# Nanobody mutations at an aspartate-centred site on Gsl2270

A loop aspartate stood out at this site on the target, the Gsl2270 protein of Gloeobacter violaceus, placing a negative charge beside strands rich in aromatic and aliphatic side chains. All structures and binding effects described here were predicted by computation, not measured in a laboratory.

Target sequence: MEDSSVHTTEQLKKGTVYRVLPDGHGFVQDVASKYQYVFSVTALQNYRGESVGELALRKGTEVHFRAVGDRVAYLELVH

Starting nanobody sequence: DVQLQASGGGSVQAGGSLRLSCVASQNLSLFGILGWYRQVPGSQRERVALIFREYAIYAGSVEGRFTISRDNAKNSIYLQMNNLKPEDSAVYYCRAESSRIYWGQGTQVTVSS

Numbering ran sequentially along each chain, not by an antibody scheme. In the starting model, that aspartate, target Asp70, formed salt bridges with binder Arg47 and Arg95 and a hydrogen bond with binder Tyr37. The binder's CDR2 covered the strands around target Phe27. Each design mutated the current lead, the best binder so far, beginning with the starting nanobody.

## 1. F52M and R95I

Binder Phe52, in CDR2, rested on target His25, Phe27 and Val38, while Arg95, in CDR3, paired with target Asp70. The predicted verdict on F52M with R95I was strongly detrimental. No reliable pose emerged. Losing the aromatic ring, the salt bridge or both could have been responsible.

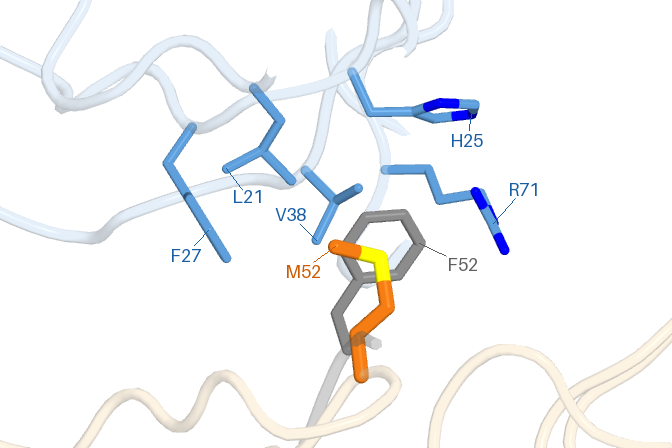
F52M laid onto the earlier design's pose, with the old side chain gray, the new one orange and target residues, including His25, Phe27 and Val38, blue. These views use one predicted model apiece and draw its polar contacts as dashes; the text follows the consensus of the predictions, so the two can differ.

## 2. L50F and R53W

In CDR2, Leu50 lay against target Asp70, and Arg53 formed a salt bridge with target Asp23 and a hydrogen bond with His25. With L50F and R53W in place, the binder was predicted to underperform the current lead. Its placement was uncertain. Tryptophan could not replace the arginine's charge, a plausible cost, though the bulkier residue at 50 may have contributed.

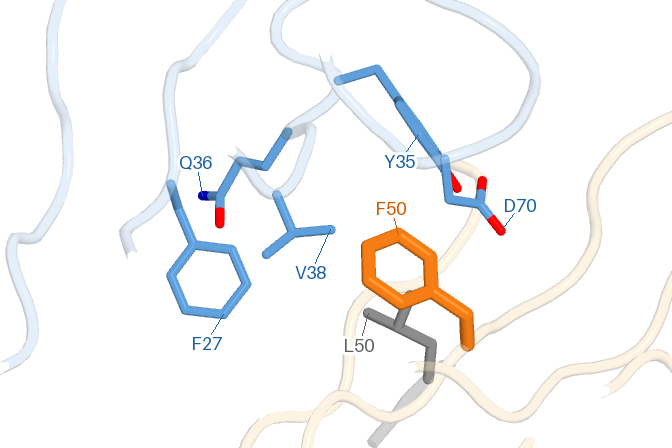
L50F near target Phe27, Tyr35, Val38 and Asp70.

## 3. I33T and Y55F

Ile33, in CDR1, contacted target Val38, Asp70 and Arg71, and Tyr55, in CDR2, covered target Arg19, Leu21 and Phe27. Against the target, the I33T and Y55F design performed worse than the current lead in prediction. No dependable contacts were available to distinguish reduced hydrophobic packing at 33 from loss of the hydroxyl at 55.

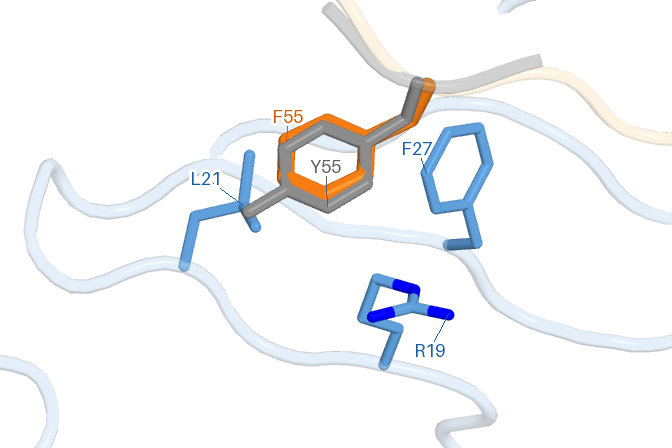
Y55F beside target Arg19, Leu21 and Phe27.

## 4. F52W and E97Q

Binder Phe52 sat on target His25, Phe27 and Val38. Glu97, in CDR3, formed a salt bridge with target Arg71 but lay close to the like charge of Asp70. F52W and E97Q rendered the binder more potent in predicted binding, and this design became the current lead.

Trp52 kept the old contacts and extended to target Leu21 and Gly26. Gln97 hydrogen-bonded to the backbone of target Val68 and Asp70. A broader ring and relief of charge repulsion may each have helped, together outweighing the lost salt bridge and the loss of binder Arg53's hydrogen bond to target His25.

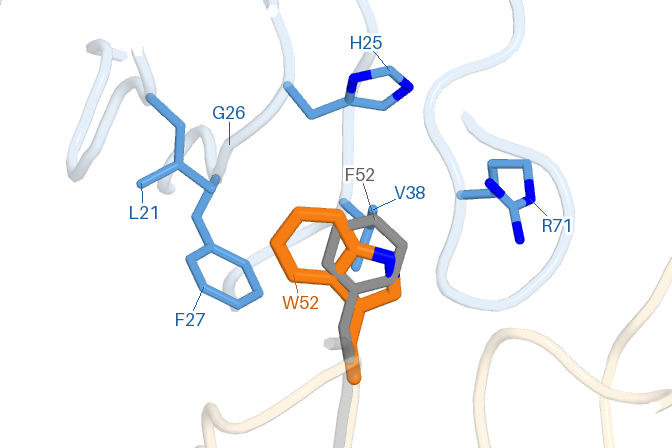
F52W among target Leu21, His25, Gly26, Phe27 and Val38.

## 5. I101W

Ile101, in CDR3, only grazed target Gly69. What I101W did to predicted binding, relative to the current lead, was reduce it sharply. The complex could not be modelled with confidence. The space beside the target loop may have been too tight for an indole, despite the light original contact.

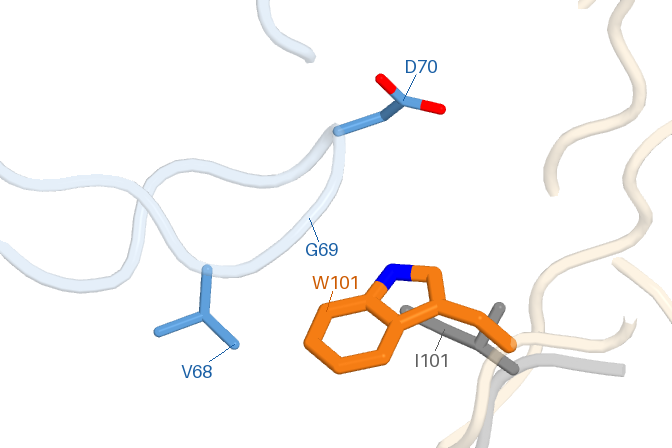
I101W beside target Val68, Gly69 and Asp70.

## 6. G32V and L50Q

Gly32, in CDR1, brushed target Arg71, and binder Leu50 rested against target Asp70. When G32V and L50Q were introduced, predicted affinity fell steeply. No clear binding mode remained. Valine may have strained the CDR1 backbone, or glutamine may have been too polar for the leucine's position.

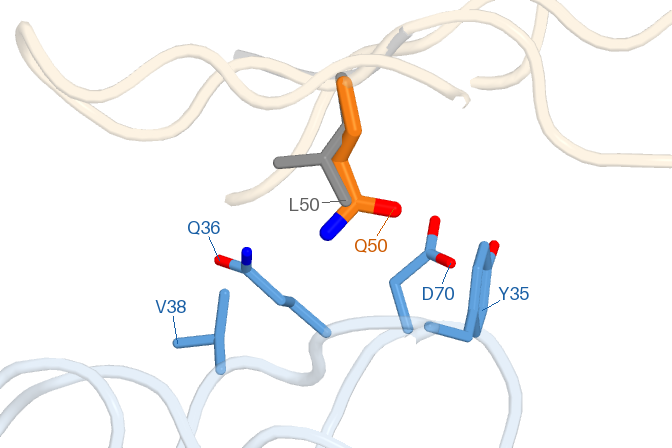
L50Q laid onto the earlier design's pose, near target Tyr35, Gln36, Val38 and Asp70.

## 7. Y55V

Binder Tyr55 spanned target Arg19, Leu21 and Phe27. The prediction judged Y55V detrimental. Val55 still reached target Phe27 but no longer met Arg19 or Leu21. This suggested that hydrophobic character alone was insufficient, and that the long, flat tyrosine covered surface beyond the reach of a short, branched side chain.

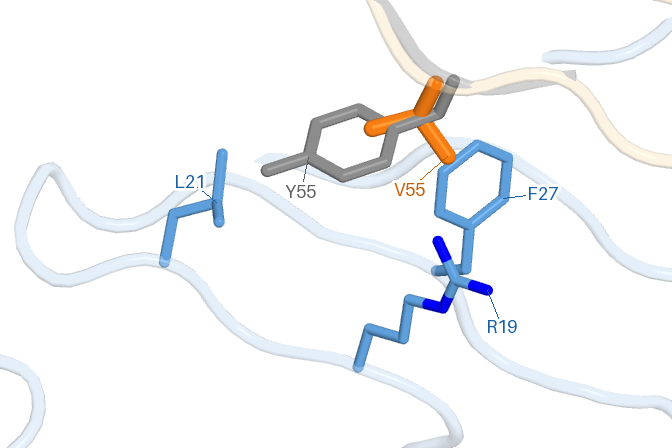
Y55V facing target Arg19, Leu21 and Phe27.

## 8. W52V

Binder Trp52 lay across target Leu21, His25, Gly26, Phe27 and Val38. With W52V in place, the binder fell far short of the current lead in prediction. It had no trustworthy pose. Because glycine lacks a side chain, target Gly26 probably left a hollow that an indole could cover and valine could not.

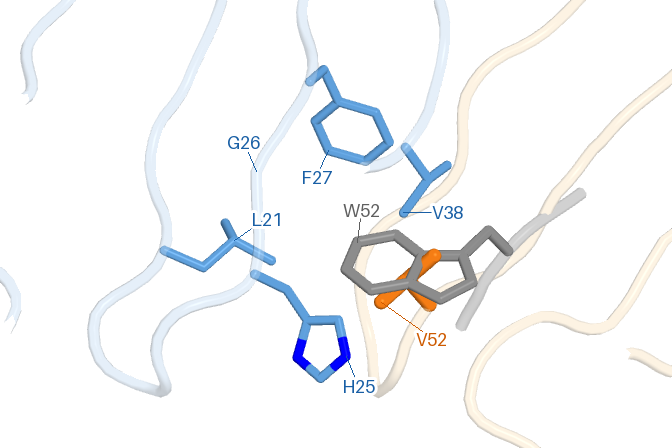
W52V with target Leu21, His25, Gly26, Phe27 and Val38.

## 9. R53H and Y55N

Binder Arg53 paired with target Asp23 and leaned on His25, while binder Tyr55 contacted target Arg19, Leu21 and Phe27. The R53H and Y55N design was computed to perform far worse than the current lead. Its interface was unresolved. The shorter, mostly neutral histidine probably gave up the salt bridge, and asparagine offered little packing surface.

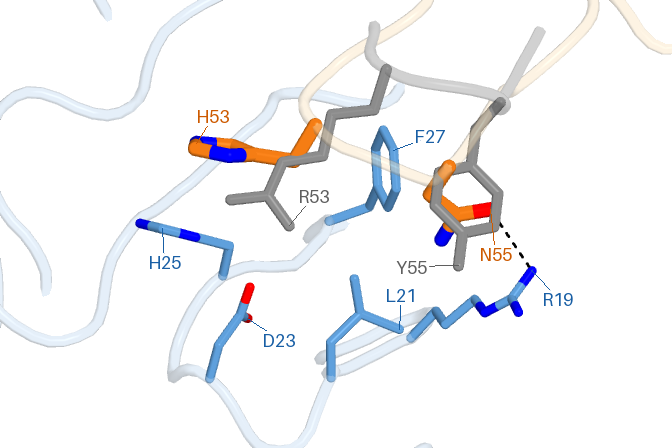
Y55N and R53H near target Arg19, Leu21, Asp23, His25 and Phe27.

## 10. L50P

Binder Leu50 abutted target Asp70. L50P rendered the binder less potent in predicted binding. Pro50 still touched target Asp70, but binder Trp52 lost contact with target Gly26. Proline restricts the backbone and lacks an amide hydrogen, so it may have distorted the start of CDR2 and shifted the nearby tryptophan.

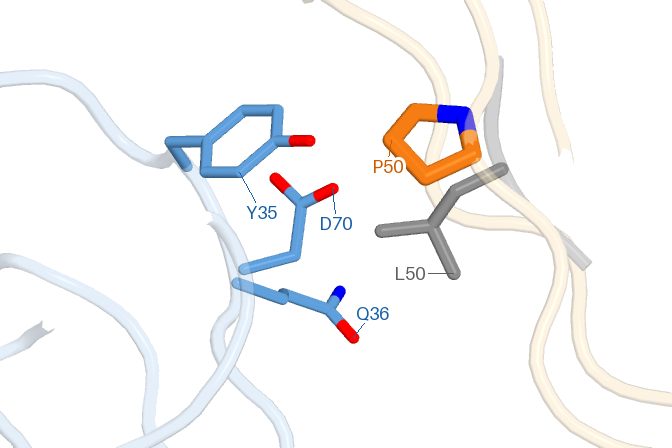
L50P beside target Tyr35, Gln36 and Asp70.

## 11. Y55N and R95S

Binder Tyr55 covered target Arg19, Leu21 and Phe27, and binder Arg95 countered the charge of target Asp70. The modelled effect of Y55N with R95S was a large reduction in binding. The binder could not be placed reliably. Small polar residues presumably replaced neither the ring's packing nor the salt bridge, though their separate costs were unknown.

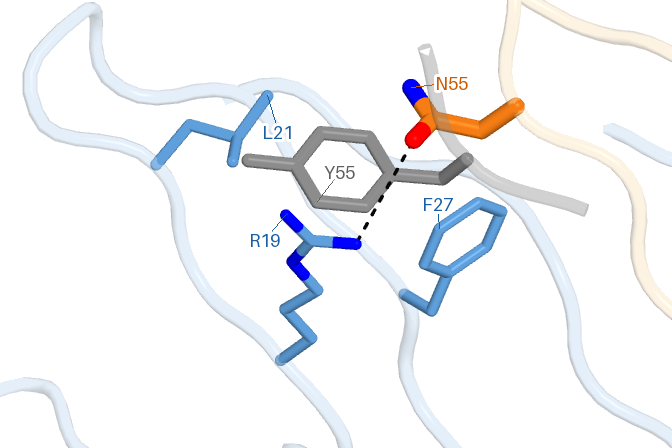
Y55N against target Arg19, Leu21 and Phe27.

## 12. I57V

Ile57, in CDR2, touched target Phe27 and Gln36. When I57V was put into the binder, predicted affinity rose, and the mutation joined F52W and E97Q in the current lead.

Val57 retained the same partners. Elsewhere, binder Arg47 gained a backbone hydrogen bond to target Tyr35, and binder Gln97 settled against target Gly69. Trimming a methyl group may have let the binder seat more closely while preserving hydrophobic contact.

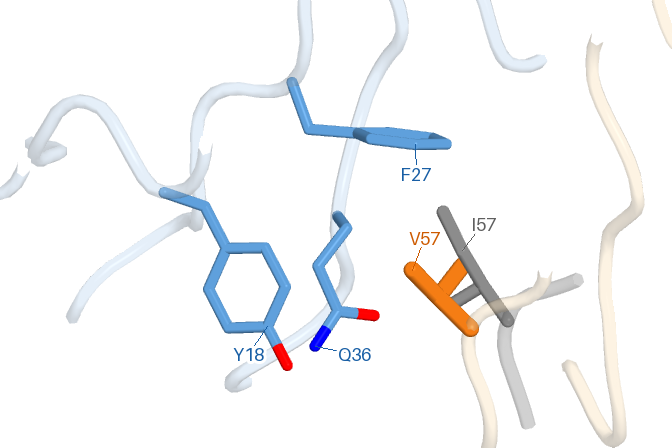
I57V near target Tyr18, Phe27 and Gln36.

## 13. Y55R and Y58H

In CDR2, Tyr55 rested on target Arg19, Leu21 and Phe27, whereas Tyr58 had no consistent target contact. The computed verdict on Y55R with Y58H was severely detrimental. No credible pose was found. Arginine at 55 may have been repelled by target Arg19, although an effect of His58 on the binder's own structure could not be excluded.

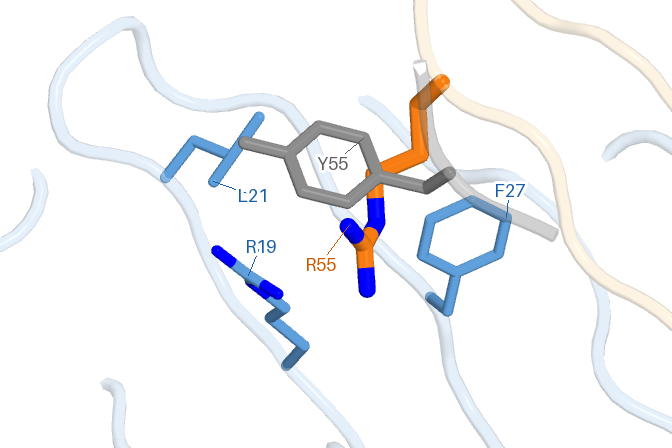
Y55R beside target Arg19, Leu21 and Phe27.

## 14. R53N and Q97Y

Binder Arg53 engaged target Asp23 and His25. Binder Gln97 hydrogen-bonded to the backbone of target Val68 and Asp70 and touched Gly69. With R53N and Q97Y in place, the binder was predicted to trail the current lead by a wide margin. Its orientation was uncertain. Asparagine lacked the arginine's reach and charge, and tyrosine was unlikely to reproduce the glutamine's hydrogen bonds.

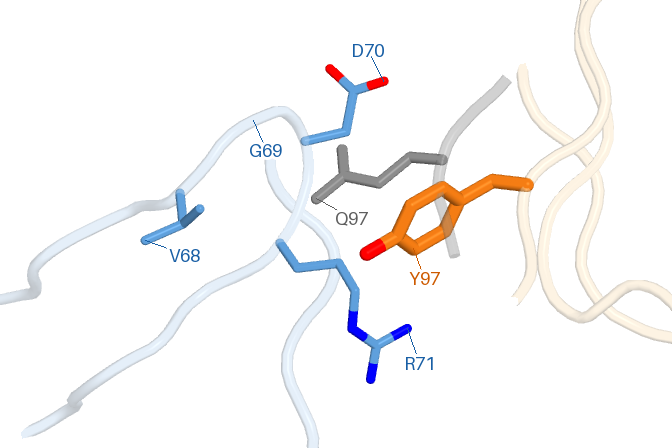
Q97Y with target Val68, Gly69, Asp70 and Arg71.

## 15. L50F and R95L

Binder Leu50 and Arg95 both met target Asp70, through packing and a salt bridge respectively. Against the target, the L50F and R95L design performed worse than the current lead in prediction.

Phe50 spread across target Phe27, Tyr35, Val38 and Asp70, but Leu95 scarcely reached the aspartate. Binder Arg47 exchanged its hydrogen bonds to target Tyr35 and Gln36 for a hydrogen bond and packing with target Tyr37. Binder Val57 gained contact with target Tyr35, while binder Trp52 lost target Gly26. The added packing apparently did not offset the missing salt bridge, the rearrangement or both.

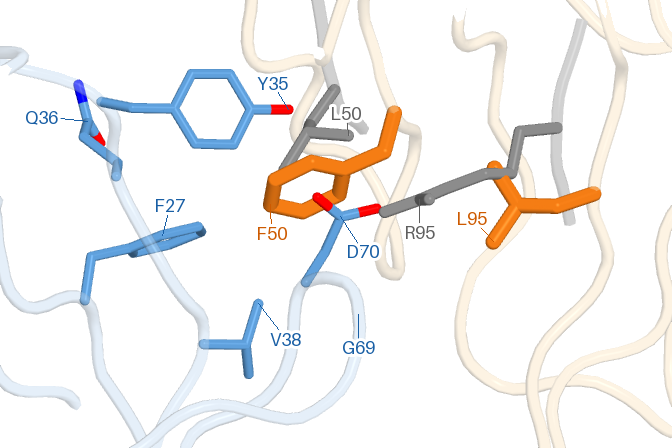
L50F and R95L among target Phe27, Tyr35, Val38 and Asp70.

## 16. L50K and Y55E

Binder Leu50 adjoined target Asp70, and binder Tyr55 lay over target Arg19, Leu21 and Phe27. L50K and Y55E made the binder much less potent in predicted binding. No convincing complex formed. Although each new charge had an opposite charge nearby on the target, stripping water from these side chains may have cost more than pairing could repay.

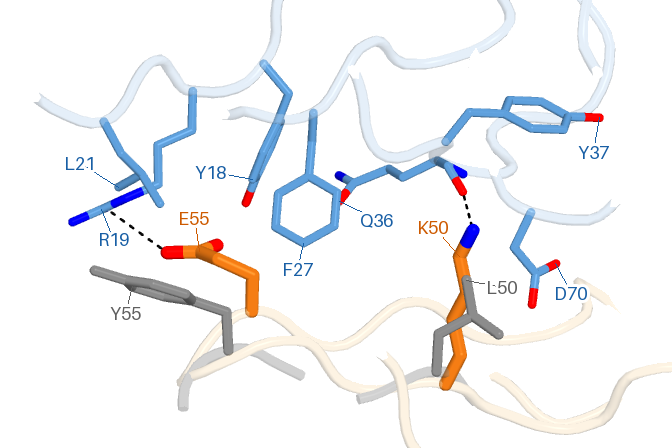
Y55E and L50K near target Arg19, Leu21, Phe27 and Asp70.

## 17. L50N

Binder Leu50 supplied a nonpolar contact with target Asp70. What L50N did to predicted binding was reduce it greatly. No pose was secure enough to show why. Because asparagine is roughly leucine's shape, the result suggested that this position needed nonpolar character, even next to a charged target residue.

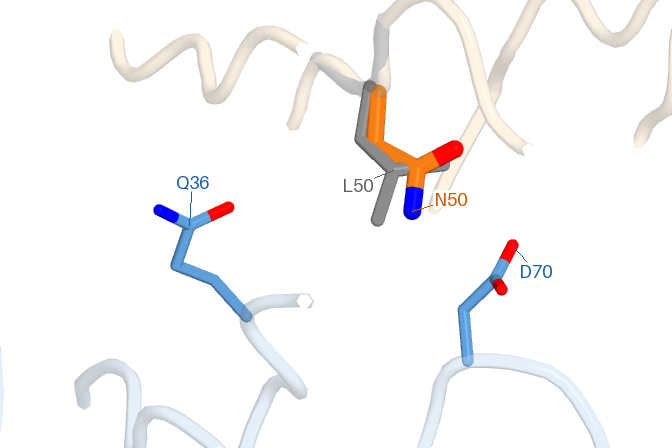
L50N laid onto the earlier design's pose, beside target Gln36 and Asp70.

## 18. G32P and R100G

Neither Gly32, in CDR1, nor Arg100, in CDR3, made a persistent target contact in the current lead. When G32P and R100G were introduced, predicted affinity rose, and both were carried forward.

Pro32 only skimmed target Arg71, and Gly100 had no stable partner on the target, so contacts did not explain the gain. A stiffer CDR1 or a more accommodating CDR3 backbone was possible, but neither mutation was tested alone.

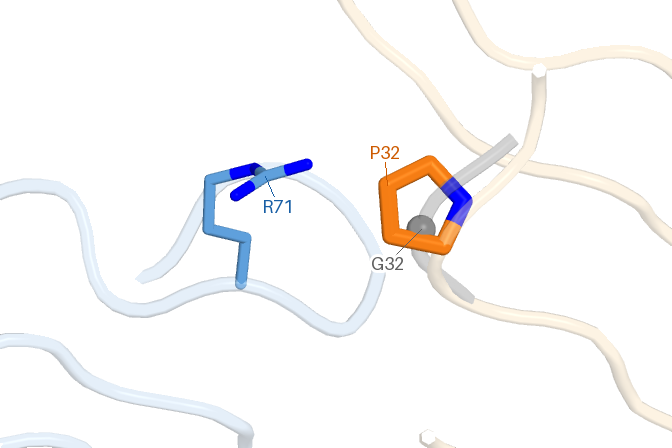
G32P beside target Arg71.

## 19. P32S and W52F

Binder Pro32 lightly touched target Arg71, and binder Trp52 covered target Leu21, His25, Gly26, Phe27 and Val38. The prediction rated P32S with W52F detrimental. Ser32 gained a hydrogen bond to target Arg71, while Phe52 kept target Leu21, His25 and Val38 but lost Gly26 and Phe27. The new bond apparently failed to compensate for the smaller ring, the loss of proline's rigidity or both.

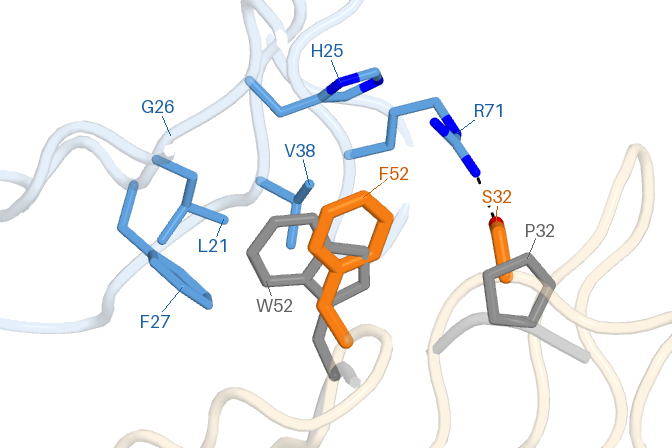
W52F and P32S with target Leu21, His25, Gly26, Phe27, Val38 and Arg71.

## The best design and what the target favored

Design 18 was the best overall. It carried G32P, F52W, I57V, E97Q and R100G, had a confidently modelled interface, and was predicted to bind far better than the starting nanobody.

Final sequence: DVQLQASGGGSVQAGGSLRLSCVASQNLSLFPILGWYRQVPGSQRERVALIWREYAVYAGSVEGRFTISRDNAKNSIYLQMNNLKPEDSAVYYCRAQSSGIYWGQGTQVTVSS

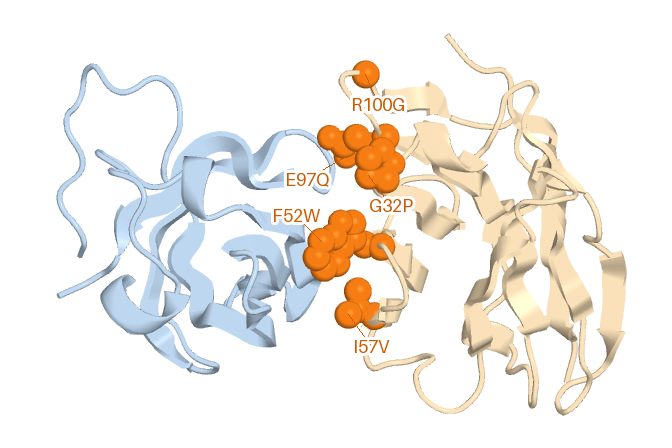
The whole final complex, with the target pale blue, the binder pale orange and side chains that differ from the start as orange spheres.

On the target's strands, the predictions favored broad aromatic side chains: binder Trp52 over target Gly26 and its neighbours, and binder Tyr55 across target Arg19, Leu21 and Phe27. Valine was unfavorable at either position, yet was preferred to isoleucine at binder position 57. Binder Ile33 and Arg53 supplied further packing and a salt bridge to target Asp23, respectively, although neither was mutated alone.

Around target Asp70, the favored arrangement combined positive charge from binder Arg47 and Arg95, a hydrogen bond from binder Tyr37, nonpolar packing from binder Leu50, and a neutral amide at binder position 97 that engaged the loop backbone. The framework residues Tyr37 and Arg47 were never varied. In the final model, binder Ser98 also made a backbone hydrogen bond to target Arg71, and binder Ile101 rested on target Val68. Binder Pro32 and Gly100 were favored as a pair, for unclear reasons.

The predictions argued against a polar residue or proline at binder position 50, smaller side chains at 52 and 55, and tryptophan at 101. Less directly, through paired mutations, they also disfavored adding charge at 50 or 55 and removing the arginines at 53 and 95.